The target is a nucleotidyltransferase domain protein from Spirochaetales.

Target sequence: MNNIDSIRNELDILTKIIAETIPVEQIYLFGSYAYGIPHKDSDLDLYIVLKDETPIREMEAIEAVGLAIYKKQNHAIDLLVHKKSKFLDRSTGITTIERIVSTKGIKIYG

Starting nanobody, with residues counted straight along the chain: QVQLVETGGGLVQAGGSLRLSCAASGRDVSKYVYAWFRQAPGTEREFVALIFPIGITYYADSVKGRFVISRDNDKNMAYLQMNSLKSEDTAIYYCGAVRPADSDAFPEPSGYAYWGQGTQVTVSS

Predicted starting complex, target first:
Amino acid sequence: MNNIDSIRNELDILTKIIAETIPVEQIYLFGSYAYGIPHKDSDLDLYIVLKDETPIREMEAIEAVGLAIYKKQNHAIDLLVHKKSKFLDRSTGITTIERIVSTKGIKIYG
Amino acid sequence: QVQLVETGGGLVQAGGSLRLSCAASGRDVSKYVYAWFRQAPGTEREFVALIFPIGITYYADSVKGRFVISRDNDKNMAYLQMNSLKSEDTAIYYCGAVRPADSDAFPEPSGYAYWGQGTQVTVSS
Repeated sequence: MNNIDSIRNELDILTKIIAETIPVEQIYLFGSYAYGIPHKDSDLDLYIVLKDETPIREMEAIEAVGLAIYKKQNHAIDLLVHKKSKFLDRSTGITTIERIVSTKGIKIYG
Repeated sequence: QVQLVETGGGLVQAGGSLRLSCAASGRDVSKYVYAWFRQAPGTEREFVALIFPIGITYYADSVKGRFVISRDNDKNMAYLQMNSLKSEDTAIYYCGAVRPADSDAFPEPSGYAYWGQGTQVTVSS
């Protein structure tokens, strides 16, 4: 069974909303839907890479996306939001979530 | 495609106030970031203020506390309320627009896809 195919339409809807809301560079799906075994109660784990030059703060971006996707998702959504420079820097670490996202995650935008 | 028209410029005495308007027309204009820039003779276009679709605002240090940017998505308008005007505020003011995901540089003119023709603000002493 292809995990991402089962949620493709929801991901397309969410991706469009996120890109219309904040200055996004890339979006990754990670966690069970990307490389694990999802179950009916599994969250969708999304990592949003913000453009570095944006004046919007990471917490403001999280709040804005939360409001924009409210009641439009079929799954509980778990969001991580960081600027591109932090994402790239932490992607070189051995034990960081960004290493896992950059190596095993699925880029769904960007 | 988006068209922007600025209005509200004019001559005003130092210490006075002026309100600029930017009328936006086109597809999905409520989803754009709007910004005001200004340009005095012999200078580069300078960032003044911006507002995201969700209402989050940012200001240049030179205008913070004196200028207020706002938007009305029902009327597809962005506004710049300019208070406590100084002679240094004399410039042509331009409205710029871009979708949030399409800009790499919000405080820079290159970060914006659409521009109006500008409106002159002149502050006399």

Every structure here, and every shift in binding, is a computed prediction and not a measurement.

## Trial 1: Ala101 to Leu

Problem: The template is the starting nanobody. Ala101 sits in CDR3, and the mutation swaps its single methyl group for the larger, branched side chain of Leu. Does the extra greasy surface help?

Solution: No, the variant underperforms the template in silico. In the template, Ala101 rests against Ala19 on a target helix, while its backbone hydrogen-bonds to the target's Lys51. With Leu101 the model settles on no dependable placement, so the new contacts cannot be read. A likely reason is size: a side chain this much larger may not fit where Ala does. The template stays unchanged.

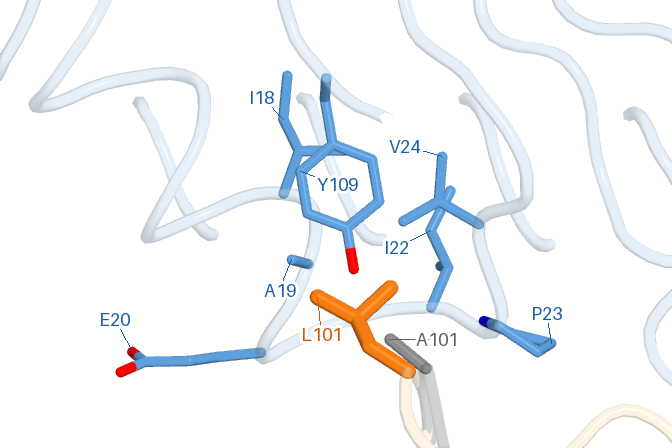
Ala101 to Leu, with the old side chain in gray, the new one in orange and target residues, including Ala19, Ile22 and Val24, in blue; the variant is laid onto the earlier design's pose. These views use one predicted model apiece and draw its polar contacts as dashes; the text follows the consensus of the predictions, so the two can differ.

## Trial 2: Tyr58 to Phe

Problem: Tyr58 lies in CDR2. Phe keeps the aromatic ring and drops only the hydroxyl group. How much does that one polar group matter?

Solution: Enough to notice: the Phe58 variant is less likely to bind, by the model. Tyr58 lies against the target's loop residues Pro55 and Ile56, hydrogen-bonds to the backbone of both, and forms another hydrogen bond with Glu60 on a helix. The variant's pose is too uncertain to show what survives. Phe has no polar group to offer Glu60, which probably accounts for at least part of the loss. Tyr58 remains in the template.

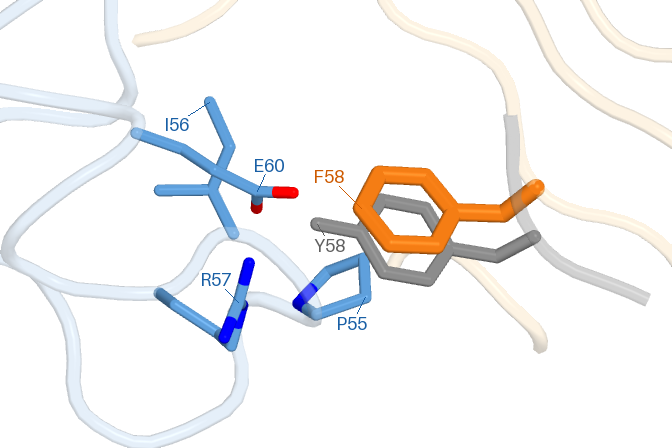
Tyr58 to Phe, shown with the target's Pro55, Ile56, Arg57 and Glu60.

## Trial 3: Ile54 to Leu with Phe106 to Glu

Problem: Two mutations arrive together. In CDR2, Ile54 becomes Leu, a change of shape between two apolar side chains. In CDR3, Phe106 becomes Glu, which trades an aromatic ring for a negative charge. What does the pair do?

Solution: Together they underperform the template in silico. Ile54 touches the target's Ala64, and Phe106 covers Pro23, Thr54 and Pro55. Neither new side chain is placed with any certainty. Putting a charge where a ring meets two prolines looks like the more drastic change, but the pair was tested only as a pair, so the loss cannot be assigned to either mutation. Both are dropped.

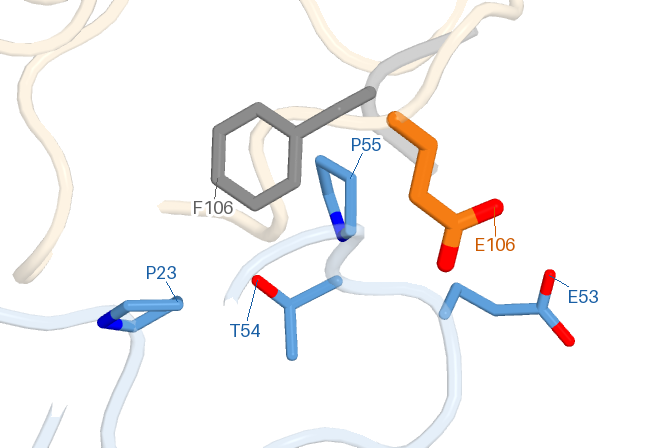
Phe106 to Glu, laid onto the earlier design's pose, with the target's Pro23, Glu53, Thr54 and Pro55.

## Trial 4: Lys31 to Arg

Problem: Lys31, in CDR1, gives way to Arg. Both side chains are long and positively charged. Is one as good as the other?

Solution: Not by this prediction, which makes the Arg31 variant less likely to bind. Lys31 lies along the target's Glu20 and forms a salt bridge with it. Arg could in principle do the same, but the model offers no reliable pose to check. Since the charge is kept, a lost charge cannot be the explanation; the bulkier end of Arg may fit less well, though the contacts do not settle it. Lys31 stays.

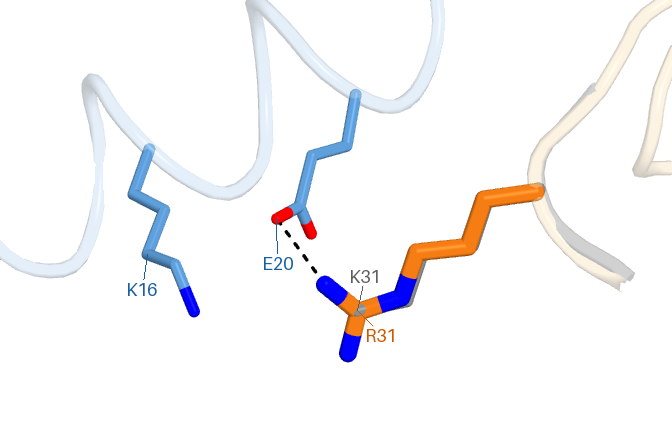
Lys31 to Arg, shown with the target's Lys16 and Glu20.

## Trial 5: Ile54 to Ser

Problem: Ile54 is changed again in CDR2, this time alone and to Ser, which is small and polar. Can the position do without its apolar side chain?

Solution: Ser54 underperforms the template in silico. Ile54's one steady partner is Ala64, an apolar residue on a target helix. What Ser54 does there is unclear, because its modelled placement is not trustworthy. One plausible reading is that a polar hydroxyl is a poor match for the methyl group of Ala64. The template keeps Ile54.

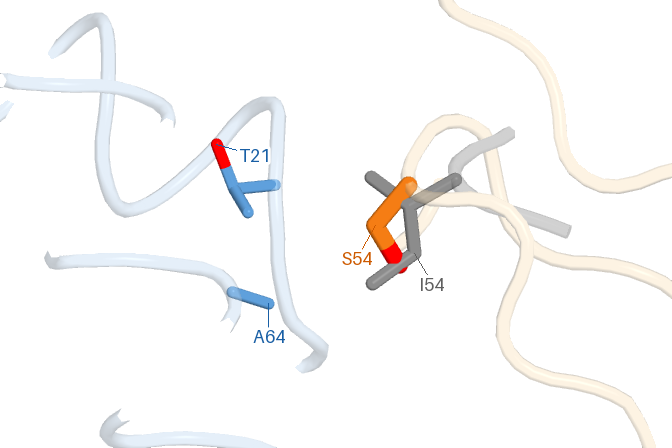
Ile54 to Ser, shown with the target's Thr21 and Ala64.

## Trial 6: Tyr58 to Arg

Problem: Back at position 58 in CDR2, the aromatic Tyr is replaced by Arg, which is long, flexible and positively charged. The target has both Glu60 and Arg57 nearby. Which way does the balance fall?

Solution: In favor of the mutation: Arg58 outperforms the template in silico. The hydrogen bond from Tyr58 to Glu60 becomes a salt bridge. Arg58 still touches Pro55 and hydrogen-bonds to its backbone, but the contacts with Ile56 are gone, and the new positive charge sits near the target's Arg57. The attraction to Glu60 presumably outweighs that repulsion. Arg58 is carried forward into a new template.

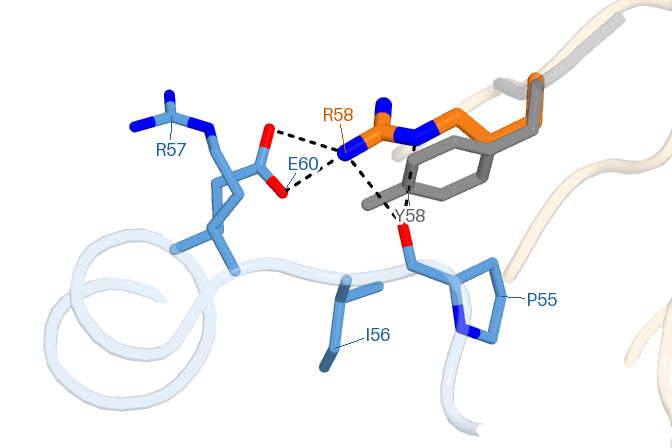
Tyr58 to Arg, shown with the target's Pro55, Ile56, Arg57 and Glu60.

## Trial 7: Arg58 to Ile

Problem: The template now carries Arg58. Ile would remove the charge, and with it the clash with the target's Arg57, leaving a purely apolar side chain. Is that a good exchange?

Solution: It is a very poor one, and the variant is far less likely to bind, by the model. Arg58 has a salt bridge with Glu60, a hydrogen bond to the backbone of Pro55 and contact with Pro55 itself. No dependable pose shows what Ile58 makes of the site. Ile can form neither the salt bridge nor a side-chain hydrogen bond, which fits the size of the drop. Arg58 is retained.

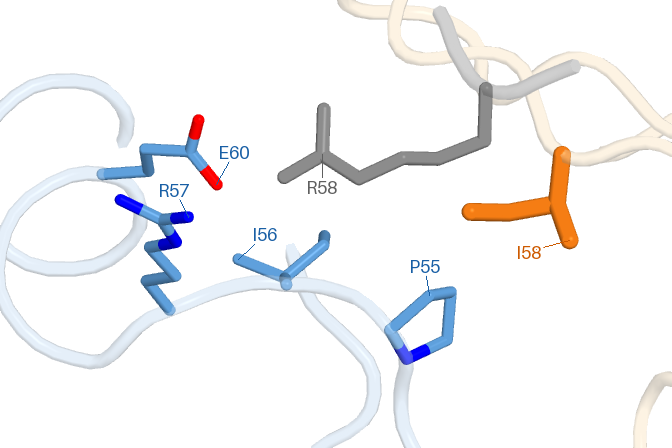
Arg58 to Ile, shown with the target's Pro55, Ile56, Arg57 and Glu60.

## Trial 8: Phe52 to Tyr

Problem: Phe52, in CDR2, becomes Tyr. The ring is kept and one hydroxyl is added. Is this a harmless change?

Solution: Far from it: Tyr52 underperforms the template by a wide margin in silico. In the current template, Phe52 nestles against the target's Pro23, Pro55 and Ile56, all apolar. The model cannot place Tyr52 with confidence. Perhaps the added polar group has no comfortable place among such neighbors. The template keeps Phe52.

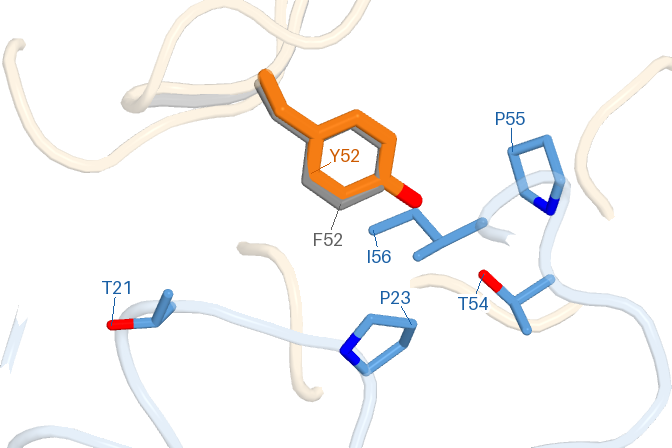
Phe52 to Tyr, shown with the target's Thr21, Pro23, Thr54, Pro55 and Ile56.

## Trial 9: Ala101 to Val

Problem: Position 101 in CDR3 is tested with Val, which is larger than Ala but smaller than Leu. Is a modest increase tolerated?

Solution: The Val101 variant is less likely to bind, by the model. Here the pose is readable, and its contacts match the old ones: both side chains touch the target's Ala19, and both backbones hydrogen-bond to Lys51. The contacts therefore do not explain the result. Added bulk in a tight spot is a possible cause, in line with the Leu variant. Ala101 stays in the template.

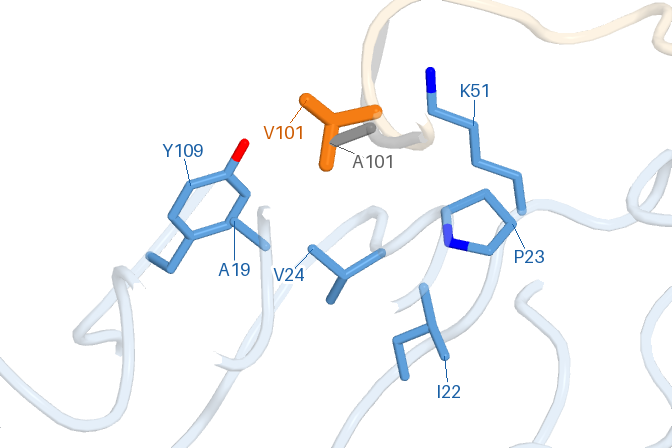
Ala101 to Val, shown with the target's Ala19, Ile22, Pro23, Val24, Lys51 and Tyr109.

## Trial 10: Arg58 to Leu

Problem: Leu now replaces Arg58 in CDR2. It is apolar like Ile, but branches further from the backbone. Does the different shape change the verdict?

Solution: It does not, and Leu58 underperforms the template heavily in silico. Arg58's salt bridge with Glu60 and its hydrogen bond to the backbone of Pro55 are both beyond the chemistry of Leu. The variant's own contacts are not resolved. With two apolar side chains faring so badly, the polar or charged character of position 58 seems to matter more than the exact apolar shape. The template is unchanged.

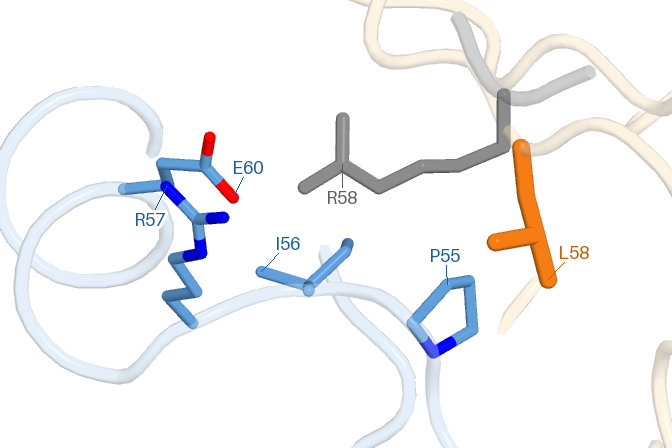
Arg58 to Leu, shown with the target's Pro55, Ile56, Arg57 and Glu60.

## Trial 11: Pro100 to Arg

Problem: Pro100, in CDR3, is compact and rigid. Arg is long and charged, and the target's Glu20 is close by. Could a second Arg repeat the success at position 58?

Solution: The prediction says no, by a large margin: Arg100 is much less likely to bind. Pro100 lies against Glu20, Thr21 and Ile22 of the target. The model finds no reliable pose for Arg100, so any pairing with Glu20 remains unseen. A long charged side chain is probably a bad substitute for a compact apolar one here. Pro100 is kept.

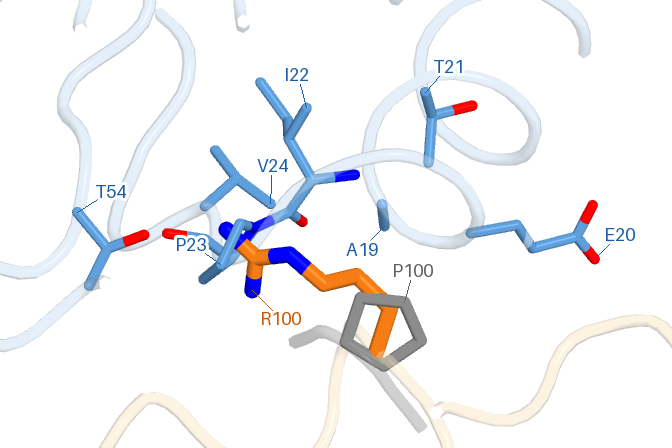
Pro100 to Arg, laid onto the earlier design's pose, with target residues including Glu20, Thr21, Ile22 and Pro23.

## Trial 12: Arg58 to His

Problem: His is polar and aromatic, but shorter than Arg and not always charged. Can it stand in for Arg58 in CDR2?

Solution: It underperforms the template in silico. This pose can be read: His58 still touches the target's Pro55, but the hydrogen bond to that residue's backbone and the salt bridge with Glu60 are both missing. The nearby like charge of Arg57 ceases to be a problem as well, yet that relief does not make up for the losses. Arg58 stays in place.

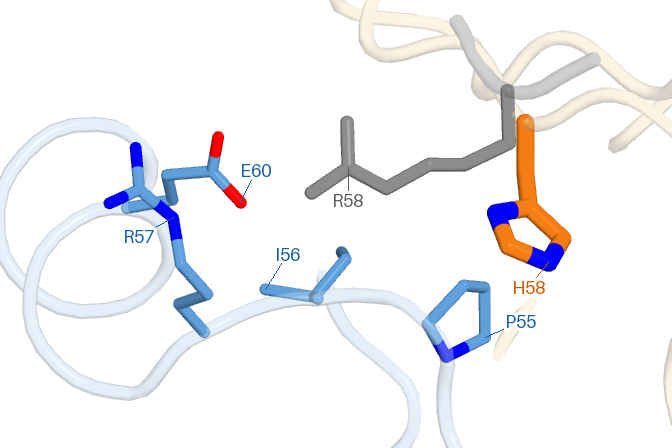
Arg58 to His, shown with the target's Pro55, Ile56, Arg57 and Glu60.

## Trial 13: Asp104 to Asn

Problem: Asp104, in CDR3, becomes Asn. The two are nearly the same size, but Asn carries no charge. The target offers Lys51 on one side and Glu25 on the other. Is the charge worth keeping?

Solution: Apparently not, since Asn104 outperforms the template in silico. Asp104 has a salt bridge with Lys51, but its negative charge also sits close to that of Glu25. Asn104 keeps hold of Lys51 through a hydrogen bond, and the repulsion disappears, which may be where the gain comes from. The template now carries Arg58 and Asn104.

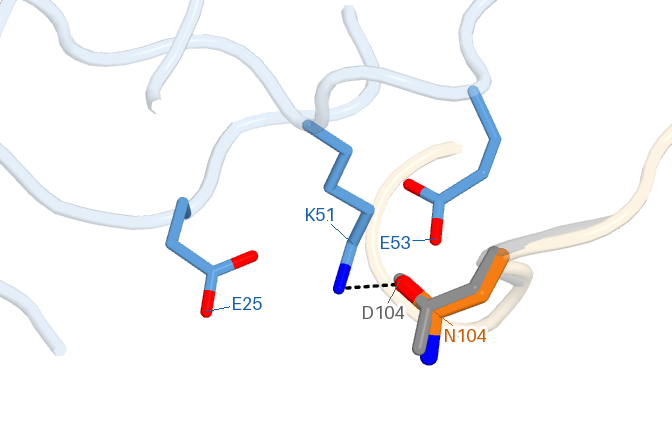
Asp104 to Asn, shown with the target's Glu25, Lys51 and Glu53.

## Trial 14: Ile56 to Pro

Problem: In CDR2, Ile56 is replaced by Pro. Both are apolar, but Pro is more compact and stiffens the backbone. Is being apolar enough?

Solution: Being apolar does not rescue it: Pro56 is far less likely to bind, by the model. The binder's Ile56 rests against the target's own Ile56 and against Glu60. The variant yields no trustworthy pose. Pro may reach less of that surface, or its rigidity may disturb the loop; the prediction cannot separate the two. Ile56 stays.

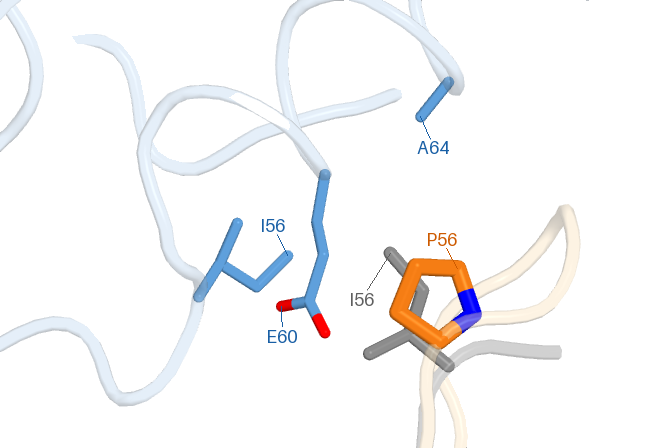
Binder Ile56 to Pro, shown with the target's Ile56, Glu60 and Ala64.

## Trial 15: Arg58 to His, with Asn104 present

Problem: The same mutation in CDR2 is tried again, now on the template that holds Asn104. Does the new background make His more acceptable?

Solution: It fares worse still, falling well below the template in silico. As before, His58 touches the target's Pro55 but lacks the salt bridge with Glu60 and the hydrogen bond to the backbone of Pro55. Elsewhere, Phe106 picks up contact with Thr54 while Phe52 loses Ile56. The missing polar contacts offer a reasonable explanation, though not for why the drop is larger this time. Arg58 is kept once more.

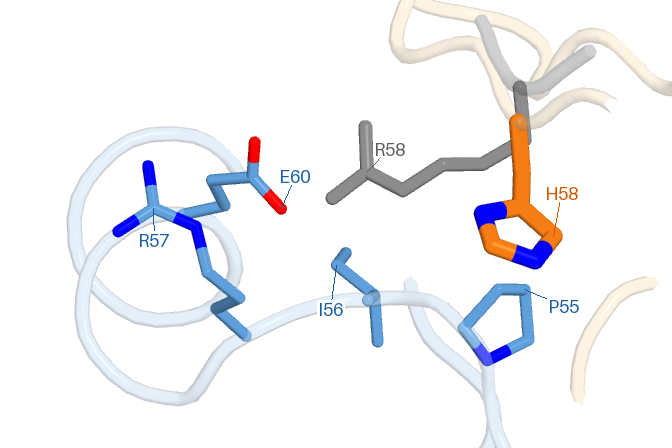
Arg58 to His on the Asn104 template, shown with the target's Pro55, Ile56, Arg57 and Glu60.

## Trial 16: Ala101 to Ser

Problem: Position 101 in CDR3 receives Ser, which is barely larger than Ala but brings a hydroxyl group. Does polarity do anything useful here?

Solution: Yes, the Ser101 variant is more likely to bind, by the model. Its side chain hydrogen-bonds to the backbone of the target's Ala19, Ile22 and Val24, and it still touches Ala19. The earlier hydrogen bond from the backbone of residue 101 to Lys51 is no longer seen, and Phe106 gains contact with Thr54. A small polar side chain seems to suit the exposed backbone at this spot. Ser101 joins Arg58 and Asn104 in the template.

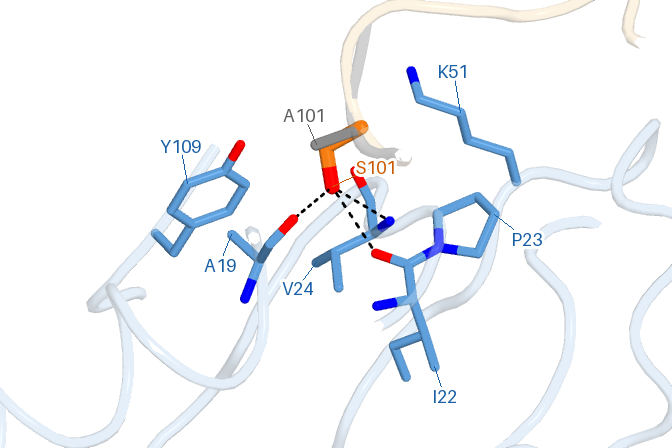
Ala101 to Ser, shown with the target's Ala19, Ile22, Pro23, Val24, Lys51 and Tyr109.

## Trial 17: Ile54 to Ala with Pro107 to Leu

Problem: Two mutations come together again. Ile54 in CDR2 shrinks to Ala, and Pro107 in CDR3 becomes the more flexible Leu. What is their joint effect?

Solution: The pair outperforms the template in silico. The contacts do not explain why: Ala54 keeps only a marginal touch on the target's Ala64, where Ile54 had a steady one, and residue 107 has no lasting contact with the target before or after. The benefit could come from either mutation or from both. Ala54 and Leu107 enter the template together.

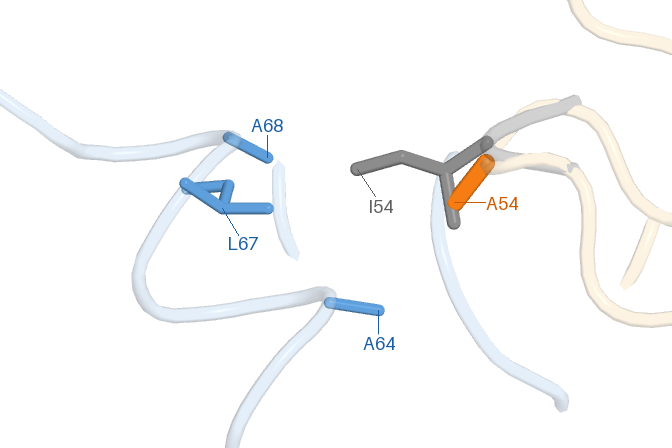
Ile54 to Ala, shown with the target's Ala64, Leu67 and Ala68.

## Trial 18: Lys31 to Asn

Problem: In CDR1, Lys31 becomes Asn, which is shorter and uncharged but still polar. Does the interface need the positive charge facing Glu20?

Solution: The model sees next to no difference, and Asn31 performs on a par with the template. Lys31 touches the target's Glu20 and forms a salt bridge with it; Asn31 touches the same residue and replaces the salt bridge with a hydrogen bond. The polar link may be what counts, more than the full charge. With no gain to carry forward, the template keeps Lys31.

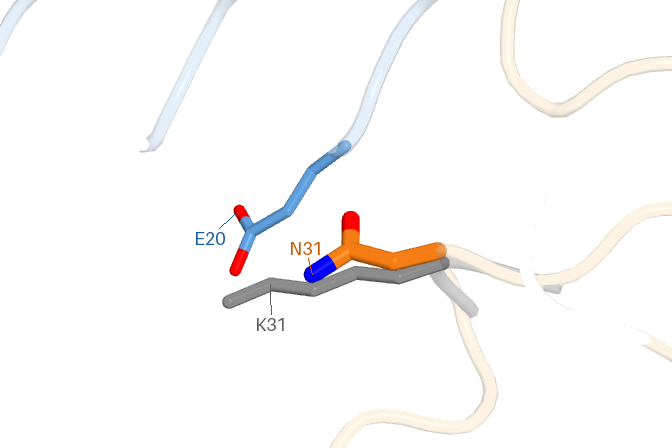
Lys31 to Asn, shown with the target's Glu20.

## The final design

The best design overall is the template left by trial 17, which carries Ala54, Arg58, Ser101, Asn104 and Leu107. It is predicted to be a far better binder than the starting nanobody, and its modelled interface is a confident one.

Final sequence: QVQLVETGGGLVQAGGSLRLSCAASGRDVSKYVYAWFRQAPGTEREFVALIFPAGITRYADSVKGRFVISRDNDKNMAYLQMNSLKSEDTAIYYCGAVRPSDSNAFLEPSGYAYWGQGTQVTVSS

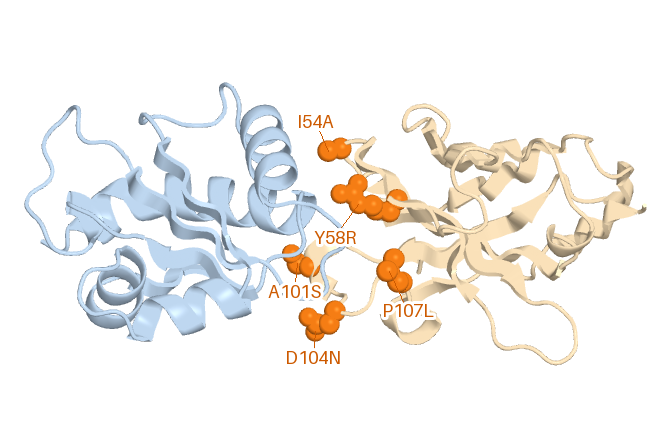
The whole final complex, with the target in pale blue, the binder in pale orange and the side chains that differ from the start as orange spheres.

## What this target wants from a binder

The predictions favor an apolar core ringed by a few well-matched polar contacts. Phe52 and Phe106 cover the target's Pro23 and Pro55, and the binder's Ile56 meets the target's Ile56 and Glu60. Position 52 is best left as Phe, since even Tyr is predicted to cost a lot, and Pro is a poor choice at 56. A charge at 106 looks unwise, though it was tested only alongside another mutation. Pro100 suits its place beside Glu20, Thr21 and Ile22, where Arg does badly.

Position 58 calls for a side chain that can pair with Glu60 and reach the backbone of Pro55. Arg is the favorite, Tyr is workable, and Ile, Leu and His all fall short of Arg. Position 101 wants something small, and preferably polar: Ser is favored over Ala, while Val and Leu lose ground. At 104, neutral Asn is preferred to Asp, beside both Lys51 and Glu25. At 31, Lys and Asn serve about equally well against Glu20, but Arg does not.

Position 54 is less certain. Ser is disfavored there, and Ala is accepted only in company with Leu107, so neither can claim that gain alone.